The starting design was a 123-residue nanobody, modelled against strands and neighboring loops of the bacterial UPF0251 protein A2168_05600.

The target sequence: MPRPRHCRRVARLPEANYYKPRGVPLSVLEEVMLTVDEFEAIRLTDLEGLYQADAAEKMNISRQTLGRILESAHKKIADALVHGKALLIKGGPIEINTEVSENAPPQRFGPGRRGEERGRGRCRRGPRGAGN

The starting nanobody: QVQLQESGGGLVQAGGSLRLSCTTSGLTFNDYVLSWFRQAPGEEREFVGAIMVVVDLTDYADSVKGRFTISRDNAKNTFYLQMNSLKTEDTAVYYCAARRVGPGYDDRLKYYWGQGTQVTVSS

Structure prediction before any mutation:
Amino acid sequence: MPRPRHCRRVARLPEANYYKPRGVPLSVLEEVMLTVDEFEAIRLTDLEGLYQADAAEKMNISRQTLGRILESAHKKIADALVHGKALLIKGGPIEINTEVSENAPPQRFGPGRRGEERGRGRCRRGPRGAGN
Amino acid sequence: QVQLQESGGGLVQAGGSLRLSCTTSGLTFNDYVLSWFRQAPGEEREFVGAIMVVVDLTDYADSVKGRFTISRDNAKNTFYLQMNSLKTEDTAVYYCAARRVGPGYDDRLKYYWGQGTQVTVSS
């Protein structure tokens, strides 16, 4: 059996967790789930311009794992934009970086970010050197 | 294992109200889009309304906006369709349905369906 993955460190939960094409009703709207670690990887590398090795260190994951996360994230975002699908940002094997969270302002958006996540395996906390 | 069952259908006078219930098992509401559909005799099944629970987003067909409301009771694993100001054209078999929202399932539109409950609106 695969062992649980180590938690991937993220600075905070996203302030907005849902993006949809305008004018597409829920009856036909498809969703792409972008996990919170995928969102963080995009923020660190594509938005803030960190090298992958530095972003991986901030997320407490290997460079190889970050590469896989970015490949997945880029494909999902492209799929959503090209095919007019919603992006839902939730989940992933994550932990909040408590040093950053203690200094961060409260998130401004409402309870859609407070739902319970059940049925997912928990991740392990602690330092991670390589792989997984 | 996911199961849905409607109740509360029946005969009602035009202008009246009716509440349908959908009792569910084997699902966690936060992971699903919870939906109502209806089918009138000789017509294709049509969307009535839905709630995506994780983001508390509702959507309704234009023909029912302002008259129908979806609500839920997570503790009872039940969601509802409150139908007000009913019209004869609301006569149909009503189905509850659910589809999963989640990773690795993002392009699946697999609905789990109830058995249907008849609503008849007489004038």

With each chain numbered sequentially, the binder's CDR2 loop lay across target Y18 and L26 and reached L88 and K90. Its CDR3 loop met target residues from L29 to M33, while framework residue F47 rested on target S27. Every structure and binding effect here was computed rather than measured, however believable it may seem.

The first mutant combined G102W and Y111W in CDR3, and it came out far behind in the prediction. The original residues had only grazed target M33 and S27, respectively, and with the tryptophans the nanobody could not be placed reliably. Their bulk may have been hard to accommodate, though neither could be singled out.

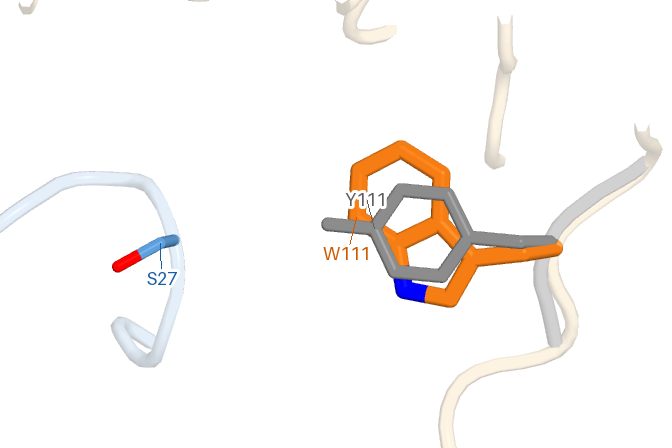
Y111W near target S27, with the mutant laid onto the earlier pose, the old side chain gray, the new one orange and the target blue. These views use one predicted model apiece and draw its polar contacts as dashes; the text follows the consensus of the predictions, so the two can differ.

V55P, in CDR2, was predicted to weaken binding greatly. The valine had leaned on target Y18, whereas the proline mutant had no dependable pose. Proline restricts the backbone and lacks an amide hydrogen, so it may have distorted the loop.

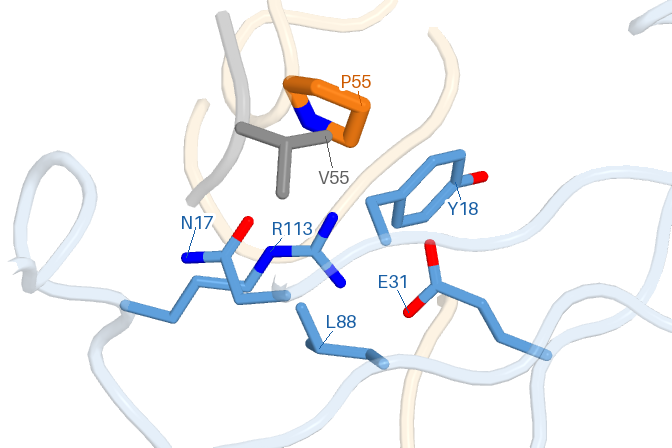
V55P with target N17, Y18, E31, L88 and R113.

With R99K and D106T in CDR3, predicted binding was sharply reduced. Binder R99 had hydrogen-bonded to the backbone of target L29 and formed a salt bridge with E31, while D106 had no consistent partner. The mutant's placement was uncertain. Lysine keeps the charge but lacks arginine's broad array of hydrogen-bond donors, a possible cause, although D106T could also have altered the loop.

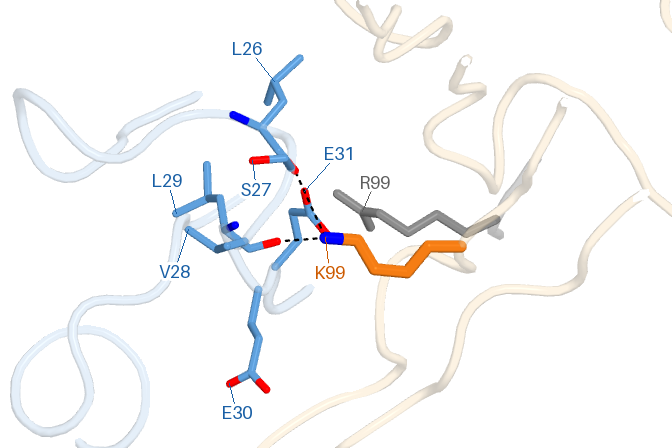
R99K beside the target stretch from L26 to E31.

M52H and V54S in CDR2, together with P103S and D107G in CDR3, came out ahead in the prediction and gave a new parent sequence, the basis for further replacements. The pose shifted. M52 had rested against target Y18, L26 and E31; H52 lay against Y18 and L88 and hydrogen-bonded to E31. S54 kept valine's contact with target K90 but left L88. S103 exchanged proline's contact with target M33 for a backbone-to-backbone hydrogen bond with E31, and G107 brushed E30.

Elsewhere, CDR3 gained contacts with target V32, K85 and L88, although R99 lost its salt bridge. The new hydrogen bonds to the target strand plausibly helped, but the credit belonged to the whole set.

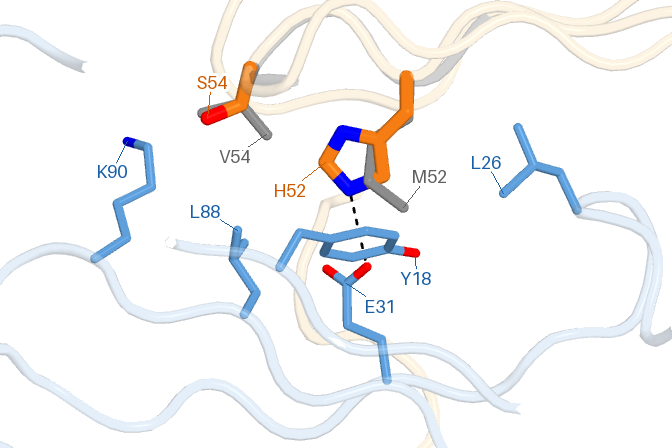
M52H and V54S among target Y18, L26, E31, L88 and K90.

The combination of L57F and D59E in CDR2 with L109F and Y111R in CDR3 was computed to be unfavorable. F57 stayed on target L26 but traded Y18 for K20, and F109 only skimmed L29 and E30, where leucine had nestled against V28 through E30. E59 and R111 preserved hydrogen bonds to the target backbone, so poorer packing seemed the likelier cause.

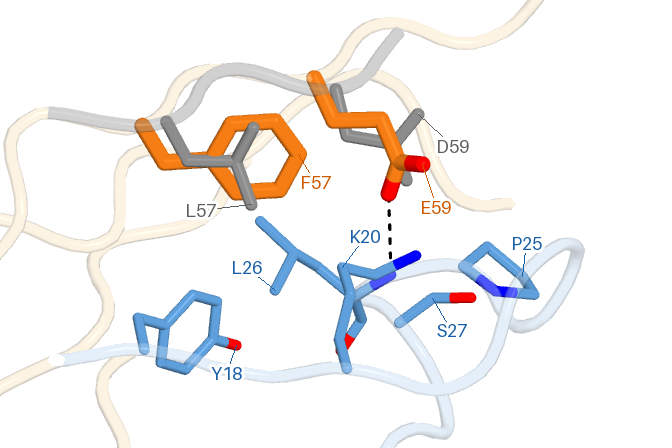
D59E and L57F with target Y18, K20, P25, L26 and S27.

H52L with S103P left predicted binding essentially unchanged, and the parent sequence stayed. L52 settled on target Y18 and L26, and both replaced positions lost their hydrogen bonds to target E31. However, binder R99 regained its salt bridge to E31, and G102 paired its backbone with that of E31, which may have compensated.

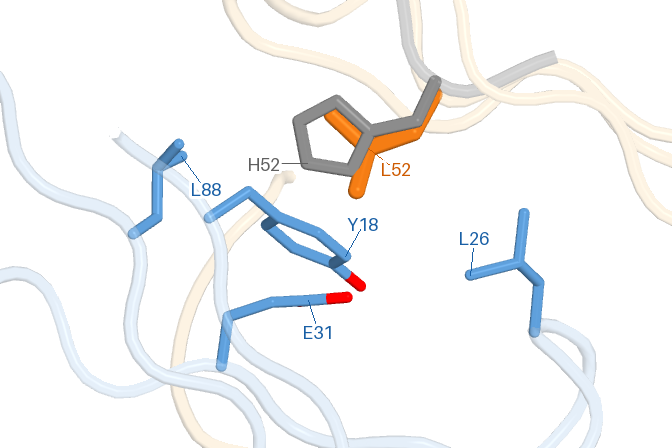
H52L amid target Y18, L26, E31 and L88.

A mutant carrying R99Q and G102K fell far behind in the prediction. R99 had hydrogen-bonded to the backbone of target L26 and L29, and the backbone of G102 to E31. Their replacements made only glancing contacts, and binder D31 lost its salt bridge with target K90. Glutamine may have been too short, or lysine ill suited to a turn shaped by glycine.

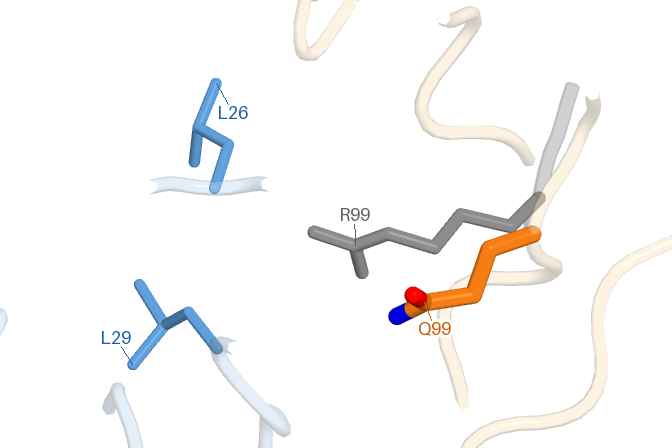
R99Q near target L26 and L29.

L109I, in CDR3, was computed to be roughly neutral and was not kept. Leucine had covered target V28, L29 and E30, whereas isoleucine scarcely reached E30. The contacts did not explain why that loss cost so little.

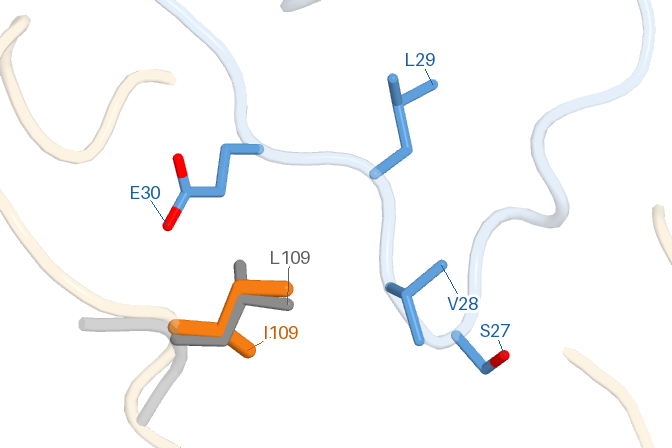
L109I beside target S27, V28, L29 and E30.

Together, N30W, S54W, V55L and R99W were predicted to weaken binding severely. Binder N30, in CDR1, had lightly touched target K90, S54 had rested on K90 and V55 on Y18, and R99 had bonded to the target backbone. No trustworthy pose emerged, so crowding and the loss of arginine's hydrogen bonds were only possible explanations.

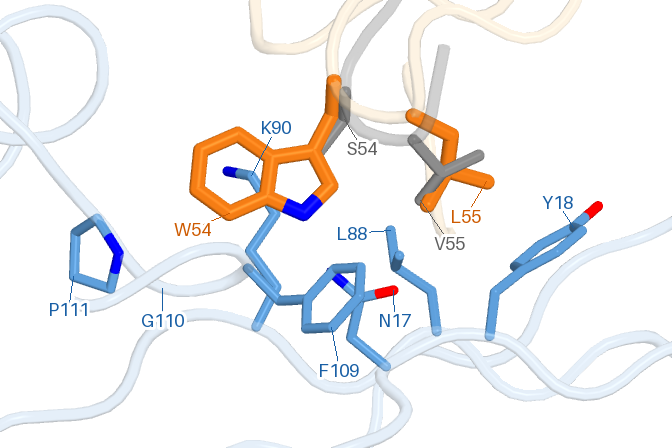
S54W and V55L with target N17, Y18, L88, K90, F109, G110 and P111.

D59L alone, in CDR2, was computed to be strongly unfavorable. The aspartate had both touched target L26 and hydrogen-bonded to its backbone, and the mutant could not be positioned with confidence. A leucine side chain cannot make that bond, which suggested that this site needed a polar group despite its hydrophobic neighbor.

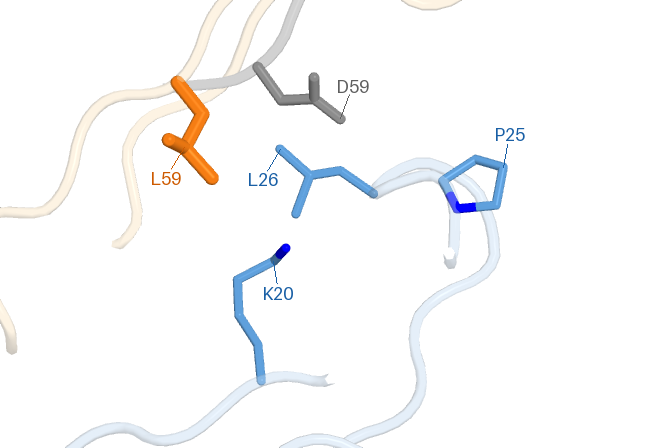
D59L near target K20, P25 and L26.

Predicted binding was improved by V33I in CDR1 with L109F in CDR3, and both entered the parent sequence. V33 had made no lasting contact, while the longer I33 just reached target E31. F109 lay against target V28 and E30, much as leucine had. The larger side chains may have filled space better, but the contacts offered no clear reason, and L109F had earlier belonged to a set that fell behind.

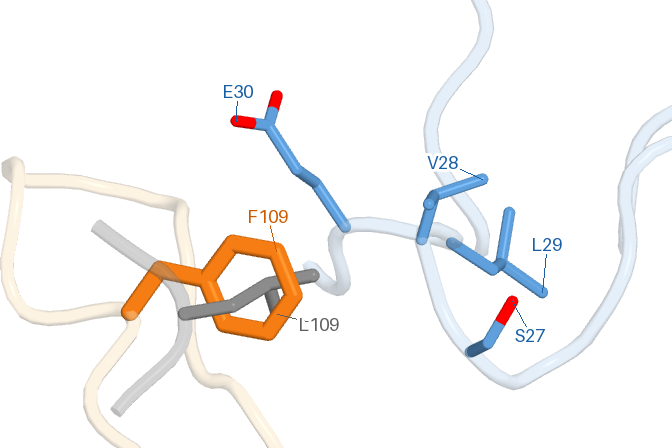
L109F alongside target S27, V28, L29 and E30.

Pairing I33L with Y111H reduced predicted binding. L33 rested on target L26 instead of brushing E31, while H111 lost the hydrogen bond that tyrosine had made to the backbone of target S27. The shorter histidine probably could not span the gap, though either replacement might have been responsible.

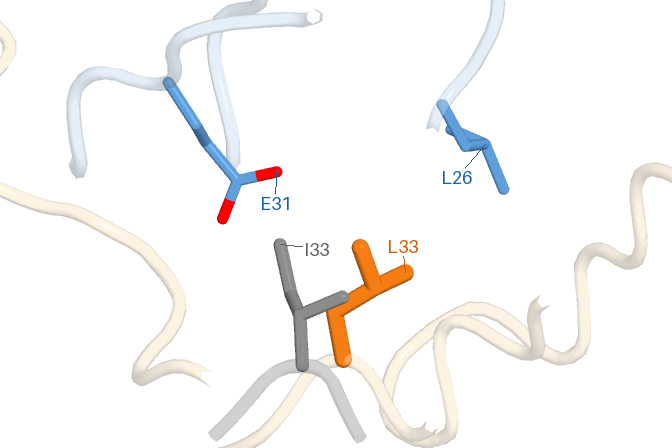
I33L with target L26 and E31.

S103P, this time by itself, came out far behind in the prediction. Proline lay on target M33 but gave up the backbone pairing with E31, and binder D31, H52 and V101 lost contacts with target K90 or L88. Unlike in the mutant that also carried H52L, no substitute backbone pairing or salt bridge appeared, which may be why proline cost so much here.

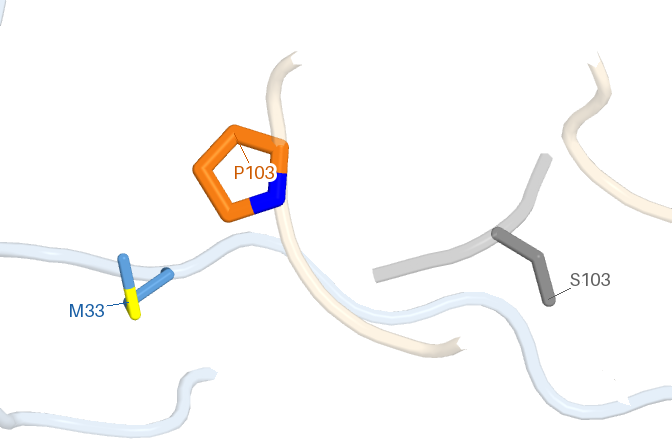
S103P near target M33, with the old binder laid onto the new pose.

A50L, in CDR2, was predicted to strengthen binding and joined the parent sequence. Alanine had touched only target L26, while leucine reached both L26 and S27, probably filling spare room against that loop. Binder V101 also gained contact with target K90, although R99 lost its bond to the L29 backbone.

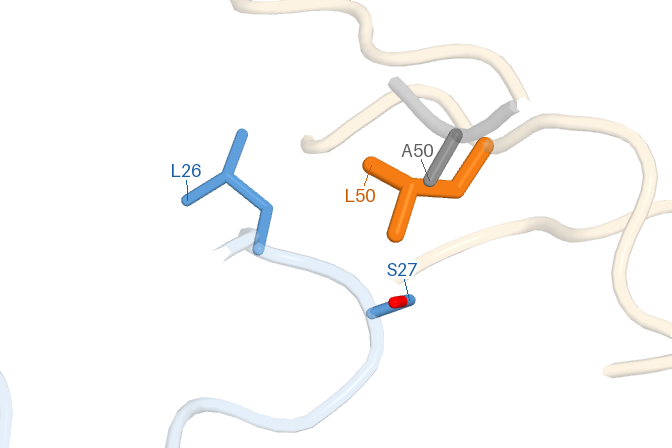
A50L against target L26 and S27.

For D59S with G102S, predicted binding was greatly reduced. S59 still touched target L26 but no longer bonded to its backbone. S102 rested on target M33 in place of glycine's backbone bond to E31, and binder S103 and G107 lost their bonds to E31 and E30. New contacts from binder Y105 to target K75 and K76 apparently could not offset the hydrogen bonds lost from both loops.

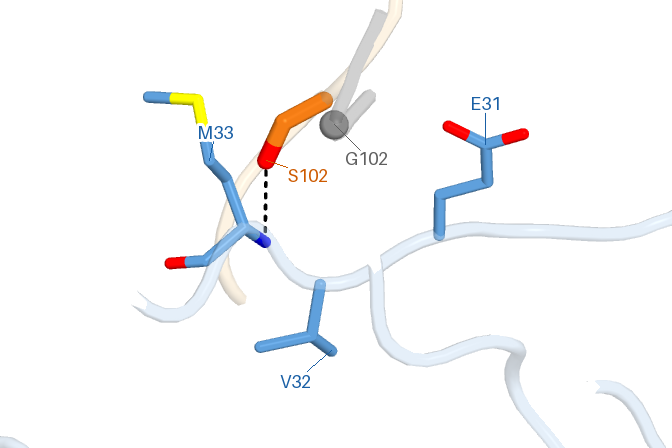
G102S beside target E31, V32 and M33.

The best design overall therefore carried V33I, A50L, M52H, V54S, P103S, D107G and L109F. It came out far ahead of the start in the prediction, with a confidently modelled interface.

Its sequence: QVQLQESGGGLVQAGGSLRLSCTTSGLTFNDYILSWFRQAPGEEREFVGLIHVSVDLTDYADSVKGRFTISRDNAKNTFYLQMNSLKTEDTAVYYCAARRVGSGYDGRFKYYWGQGTQVTVSS

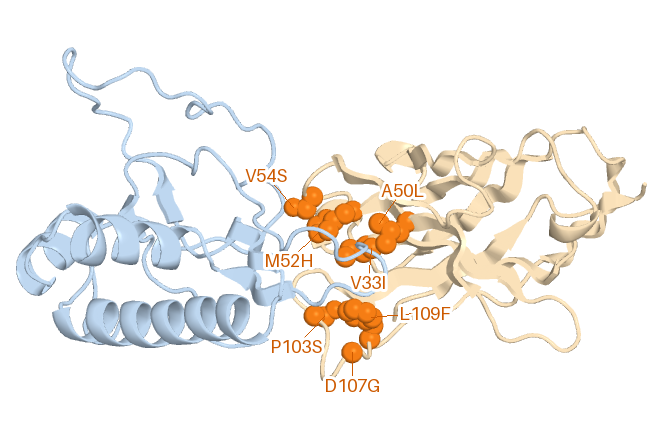
The whole final complex, with the target pale blue, the binder pale orange and the side chains that differ from the start as orange spheres.

What the predictions favored against this target was hydrophobic packing combined with hydrogen bonds to exposed backbone. Around target Y18, L26 and S27, that meant nonpolar binder side chains at F47, L50, V55 and L57, with leucine preferred to alanine at 50, while D59 and R99 bonded to the L26 backbone. Along target V28 to E31, it meant a hydrogen-bonding H52, a hydrophobic residue at 109, and a CDR3 whose backbone could bond through G102, S103, D106 and G107. Target L88 and K90 were met by binder V101, flanked by H52, a small S54 and an acidic D31.

The predictions argued most directly against proline at binder position 55, leucine at 59, and proline at 103 without compensating bonds. Less certainly, because those replacements came in groups, they also disfavored giving up R99 or Y111 and putting a larger residue in place of G102.